Side-chain swaps in a minibinder against a chemoreceptor zinc-binding domain

The target is a chemoreceptor zinc-binding domain-containing protein from a Paracoccaceae bacterium.

Target sequence: MEQFDRQDLDVQIQQALGTHGALKHKLRDAVENGRLPRPAHAIATDCACKFGKWLHHLKSDQSVARSPHYRAVVNAHSGFHRAAGRVARLVEDGRPDRAAEMLNELGYRQASDVLMAEMQAWRRSI

Starting binder sequence: SRRATRRRAERLLRAAAARIGGRDARIMRPQFRILLNSLVASRVDGRRATRYVAEFLEQLLEVL

Modelled complex:
Amino acid sequence: MEQFDRQDLDVQIQQALGTHGALKHKLRDAVENGRLPRPAHAIATDCACKFGKWLHHLKSDQSVARSPHYRAVVNAHSGFHRAAGRVARLVEDGRPDRAAEMLNELGYRQASDVLMAEMQAWRRSI
Amino acid sequence: SRRATRRRAERLLRAAAARIGGRDARIMRPQFRILLNSLVASRVDGRRATRYVAEFLEQLLEVL
């Protein structure tokens, strides 16, 4: 039996695309309102989210762990959480105007776009 | 069957949207539709559909 099901893999990536969009939306709301739904350190920690935990479990399957798509998504997901955490820290520190500027800066936008692109590329490879 | 899968998935996603509520549910509506279409196209059985929607809801509640 395979350690993962192709259908489960595709559904999990689709769910992650949805939760990625939700996090971006919620972070923008937090910047506008000056209030975080969770501490900034939790937002910054990729392994605290369910998708991050799921990615970690897949590492035990060598056929998945060797995939350049899997590795690209792992890296991009960690990078996005770090970028989101920096924005969230500014909100937590009472600097929502700076957080709003950071949301529009290349570093944050690139982290988000790369993760989205790598997740879609992984779906296409399945 | 596809129709039974669609009806079950629609009920589950509507219930999830109701729990999220308000503006958040409205913004997430396109993502709910994408998941629904995927579940219907894959013809997943009702137990799998329930599990997938429950997992998605848990992830969204963690974030939202």

All structures and binding changes here are computed predictions for each variant, not measurements.

The first mutant swaps binder Gln59 to Leu. This third-helix glutamine hydrogen-bonds to target Gln15 and lies against target Thr19 and Lys50. The prediction puts the mutant level with the starting design, which remains the incumbent. Leucine keeps the packing without the hydrogen bond, suggesting that the bond is dispensable here.

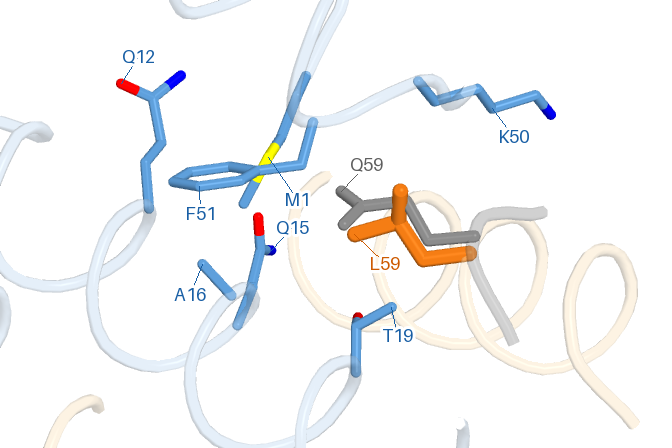
Gln59 to Leu near target Gln15, Thr19 and Lys50, with the old side chain gray, the new one orange and target residues blue. Only one of the repeated predictions is pictured each time, with dashes for its possible hydrogen bonds; the text goes by what most predictions agree on, which may be fewer bonds.

Next come binder Arg8 to Ala and Ser42 to Gln together. Arg8, in the first helix, has no lasting target contact, while Ser42, in the second, just grazes target Gln7. The pair comes out ahead in the prediction and becomes the incumbent. Ala8 stays out of the interface, Gln42 hydrogen-bonds to target Asp10, and binder Leu35 settles against target Gln14. Glutamine's longer reach may help, but neither swap is tested alone.

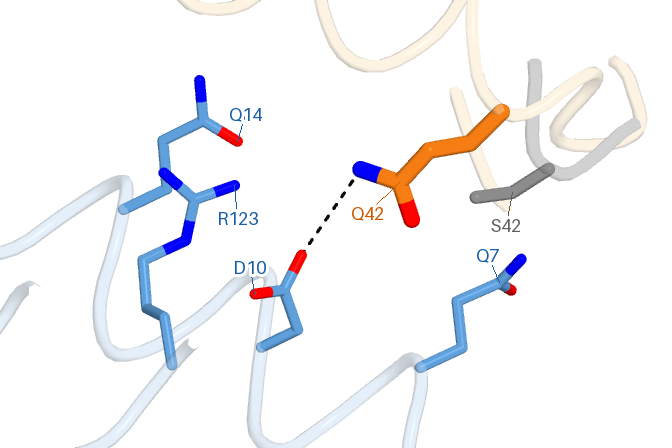
Ser42 to Gln with target Gln7, Asp10, Gln14 and Arg123.

Binder Glu58 to Asp shortens a third-helix acid that only brushes target Lys50 in the incumbent. In the prediction this mutant comes out far ahead, and Asp58 is carried forward. The aspartate also only brushes the target lysine, while binder Glu55 gains a hydrogen bond to target Gln15. These small shifts do not explain so large a gain.

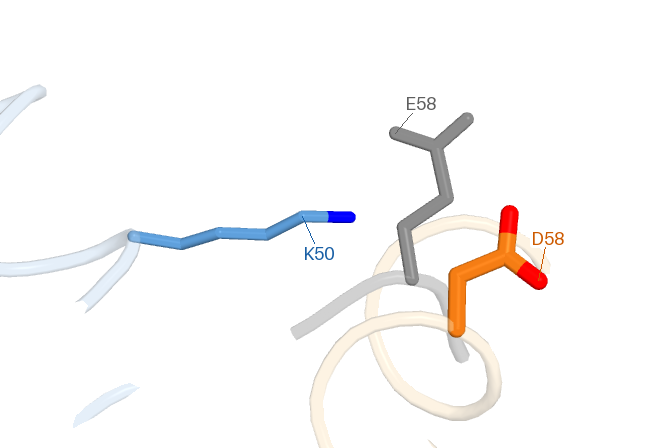
Glu58 to Asp beside target Lys50.

At the binder's C-terminus, Leu64 to Ile alters a residue that rests on target Lys26 and shares a backbone hydrogen bond with it. The mutant falls far behind in the prediction. Isoleucine loses the bond and merely skims target Lys26 and Pro37. Branching next to the backbone probably keeps it from lying as leucine does.

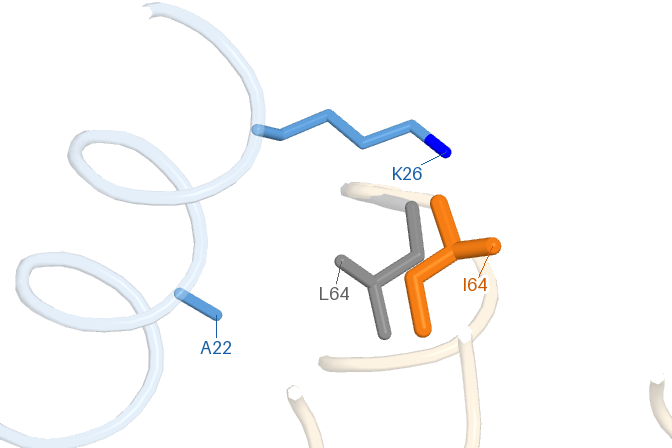
Leu64 to Ile near target Ala22 and Lys26.

Binder Ser38 to Gln enlarges a second-helix residue that hydrogen-bonds to target Gln14. Predicted binding ends up far behind the incumbent's. Glutamine bonds to target Asp10 and Arg123 instead and leans on target Gln14, while binder Ile27, Leu35 and Val44 lose their packing with target Ala22, Gln14 and Gln7, respectively. The extra bulk seems to shift the helix, at a cost the new bonds cannot repay.

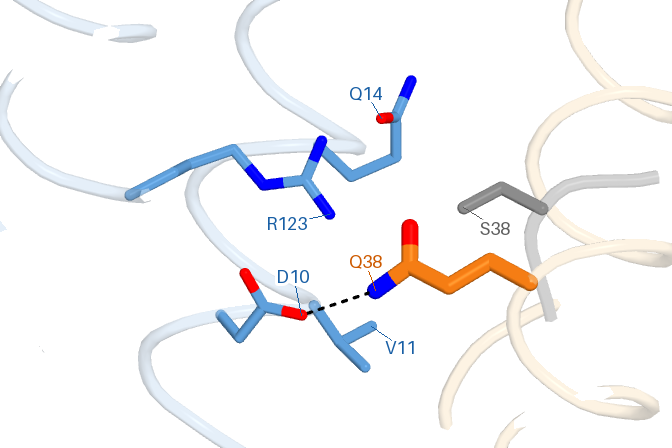
Ser38 to Gln among target Asp10, Val11, Gln14 and Arg123.

Binder Arg23 to Lys is paired with Gln42 to Asn, at opposite ends of the second helix. Arg23 forms a salt bridge with target Asp29, and Gln42 now sits loosely by target Asp10, Gln14 and Arg123. This mutant comes out far behind in the prediction. Lys23 finds no stable partner, and Asn42 contacts target Gln7 instead. Losing the salt bridge is a plausible cause, though either swap could be responsible.

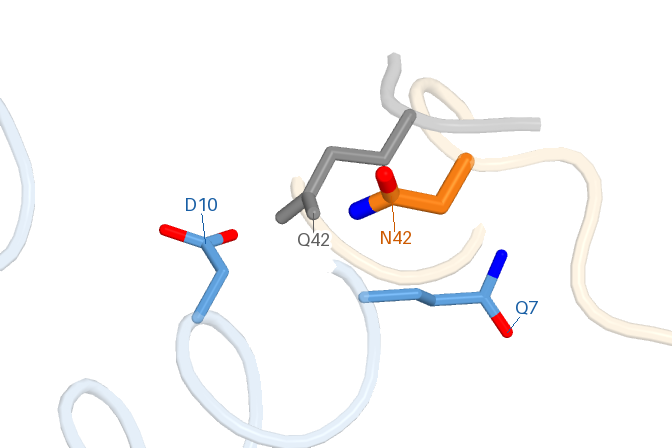
Gln42 to Asn near target Gln7 and Asp10, with the old binder laid onto the new pose.

Midway along the second helix, binder Gln31 to His replaces a side chain lying over target Gly18. The prediction leaves it far behind. Histidine still covers the glycine, but binder Ile27 loses target Ala22 and binder Glu55 loses its bond to target Gln15. A rigid ring may fit this close approach less well than a flexible glutamine.

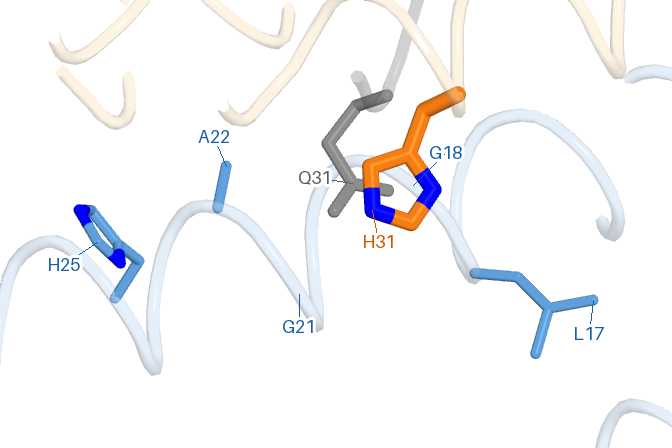
Gln31 to His facing target Gly18, Gly21, Ala22 and His25.

A turn away, binder Ile27 to Met changes a residue nestled against target Ala22 and His25. The mutant comes out behind in the prediction. Methionine keeps only target His25, leaving target Ala22 to binder Met28. Isoleucine's compact hydrophobic shape likely spans the two target residues better.

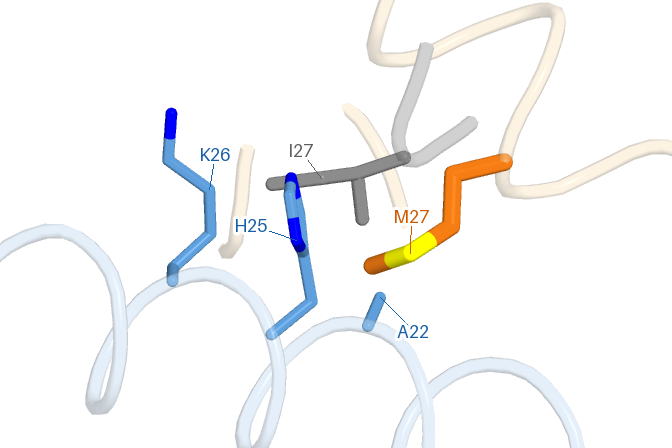
Ile27 to Met with target Ala22, His25 and Lys26.

Binder Val63 to Leu adds a carbon at the end of the third helix, where valine meets target Ala22 and Leu23 and makes a backbone hydrogen bond with target Arg38. The result is far behind in the prediction. Leucine keeps the packing and reaches target Thr19, but that bond disappears, as does the one between binder Leu64 and target Lys26. The larger side chain probably displaces the binder's tail.

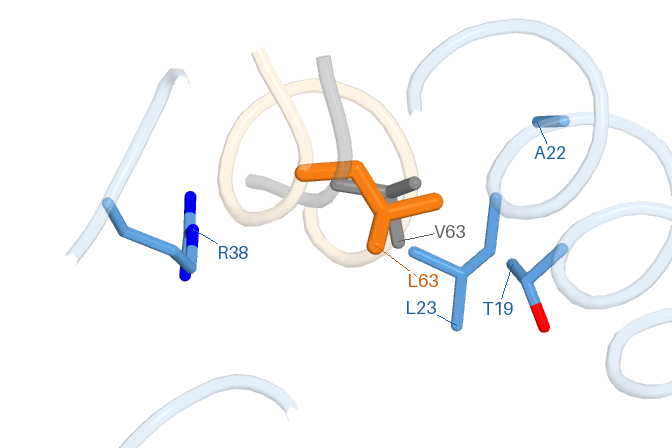
Val63 to Leu among target Thr19, Ala22, Leu23 and Arg38.

Binder Arg48 to Lys and Tyr52 to Leu arrive together, early in the third helix. Arg48 forms salt bridges with target Asp5 and Asp8 and a hydrogen bond with target Gln7. Tyr52 bonds to target Gln7 and Asp8, covers target Val11, and has a backbone hydrogen bond with target Gln15. Together they drop far behind in the prediction. Lys48 loses target Asp5, and Leu52 retains only target Val11 and Gln15. The thinner polar network probably matters, though the blame cannot be divided.

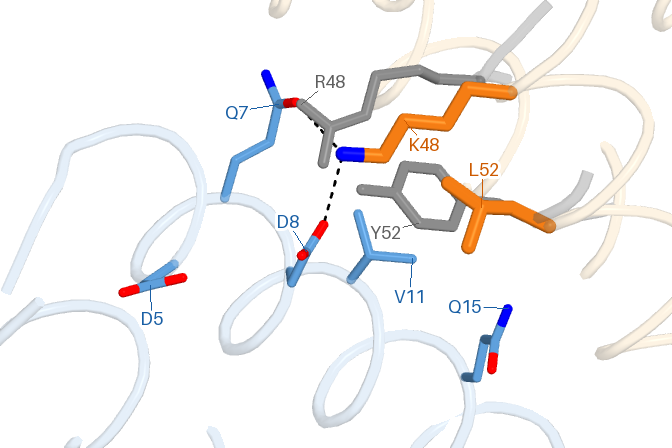
Tyr52 to Leu and Arg48 to Lys with target Asp5, Gln7, Asp8, Val11 and Gln15.

Binder Arg48 to Asn then changes on its own the residue linking target Asp5, Gln7 and Asp8. Far behind the incumbent is where the prediction places it. Short, neutral asparagine forms no salt bridge and hardly reaches target Gln7, which binder Val44 also leaves. This acidic patch appears to want length and positive charge.

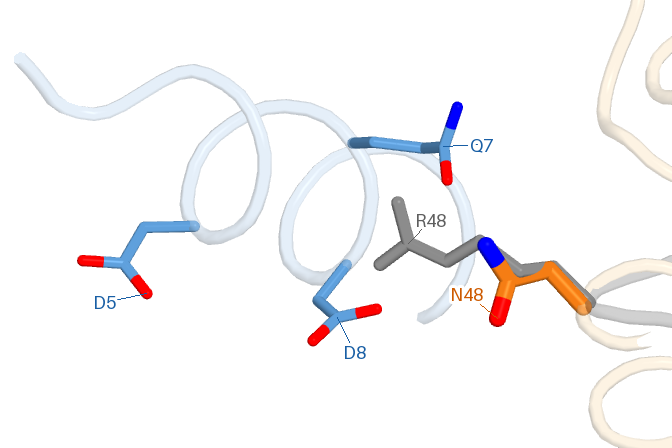
Arg48 to Asn opposite target Asp5, Gln7 and Asp8.

Binder Ile27 to Thr revisits the contact with target Ala22 and His25. It comes out far behind in the prediction. Like methionine, threonine holds only target His25, and binder Leu35 and Val44 also lose packing. Threonine shares isoleucine's branching, so hydrophobic bulk evidently matters as well as shape.

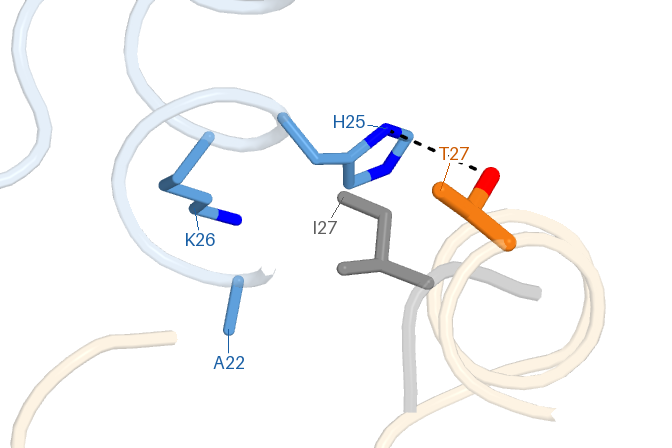
Ile27 to Thr with target Ala22, His25 and Lys26.

Another mutant combines binder Phe56 to Thr with Gln59 to Tyr. The third-helix phenylalanine covers target Gln15, Gly18 and Thr19, while Gln59 bonds to target Gln15 and touches target Lys50. The prediction has this pair far behind. Thr56 bonds to target Gln15, Tyr59 bonds to target Gln12 and lies along target Gln15 and Lys50, and binder Leu60 leaves target Thr19. Losing the ring over the target glycine may be the cost, but the tyrosine could contribute.

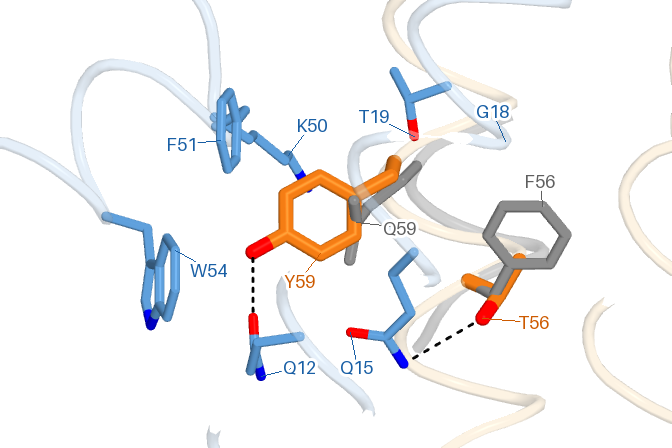
Gln59 to Tyr and Phe56 to Thr near target Gln12, Gln15, Gly18, Thr19 and Lys50.

Binder Phe56 to His and Val63 to Ala alter both the cover over target Gln15, Gly18 and Thr19 and the contact with target Ala22 and Leu23. This mutant lands far behind in the prediction. Its placement is too uncertain for new contacts to be read. Both swaps reduce hydrophobic surface, a possible but unconfirmed cause.

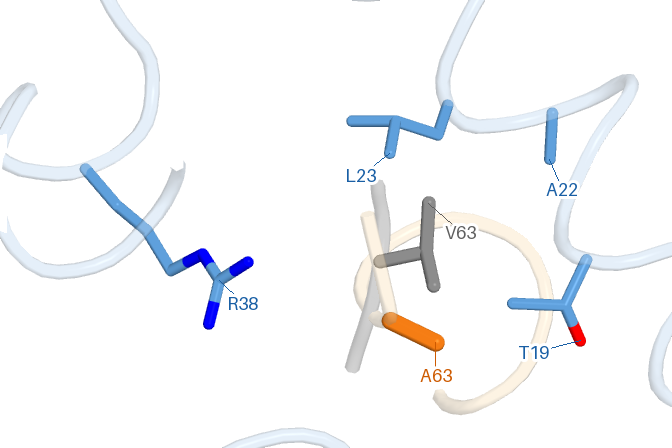
Val63 to Ala near target Thr19, Ala22, Leu23 and Arg38.

Binder Pro30 to Ser changes a second-helix residue with no persistent target contact. The mutant comes out ahead in the prediction and takes over as incumbent. Serine also stays clear of the target, but binder Gln42 now bonds to target Asp10 and Gln14, and binder Gln59 regains target Thr19, although binder Val63 loses its bond with target Arg38. Proline cannot donate a helical hydrogen bond, so removing it may let the helix seat better.

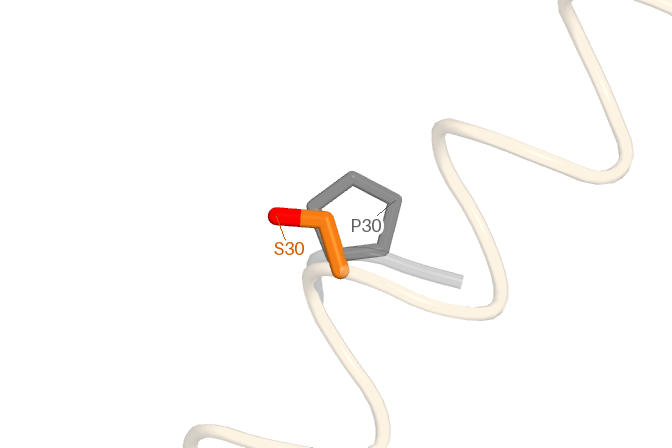
Pro30 to Ser, with no target residue close enough to be drawn.

Binder Gln42 to Glu puts a charge on the residue now bonded to target Asp10 and Gln14. The prediction is about even, so glutamine stays. Glutamate trades those bonds for a salt bridge with target Arg123 while sitting near the like-charged target Asp10. Attraction and repulsion may roughly cancel.

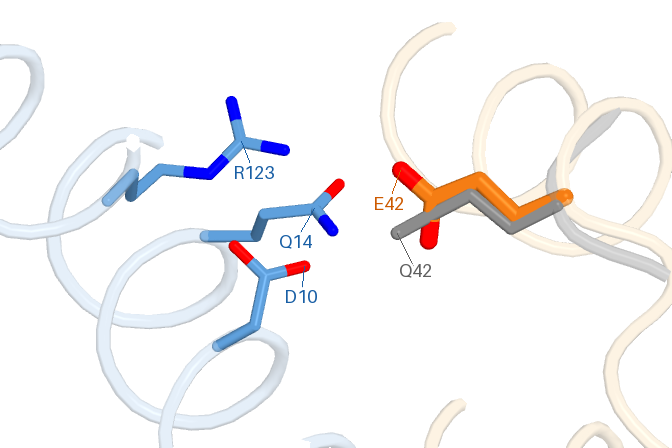
Gln42 to Glu among target Asp10, Gln14 and Arg123.

The best design carries Arg8 to Ala, Pro30 to Ser, Ser42 to Gln and Glu58 to Asp. It comes out far ahead of the start in the prediction, with a confidently modelled interface.

Final binder sequence: SRRATRRAAERLLRAAAARIGGRDARIMRSQFRILLNSLVAQRVDGRRATRYVAEFLDQLLEVL

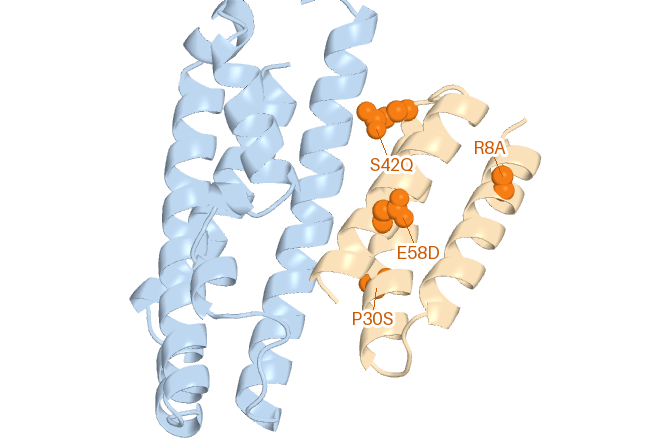
The whole final complex, with the target pale blue, the binder pale orange and side chains that differ from the start as orange spheres.

The predictions favor a binder whose second and third helices fit closely along the target stretch from Gln7 to Asp29. Around target Ala22, they prefer hydrophobic side chains of particular shapes: binder Ile27, Val63 and Leu64. Over target Gly18 they favor binder Gln31 and probably Phe56, and beside target Gln14, the small binder Ser38. Binder Arg48 is preferred near target Gln7, although its salt bridges are absent from the final model. Binder Tyr52 at target Asp8 and Val11, and binder Arg23 at target Asp29, look worth keeping, but like Phe56 they are changed only in pairs.

Away from the close packing, the predictions favor Asp over Glu at binder position 58 and Ser over Pro at 30. They accept Gln or Glu at 42, and Gln or Leu at 59. What they discourage is added bulk at binder positions 38 and 63, a histidine at 31, a short neutral residue at 48, and trading snug packing for extra hydrogen bonds.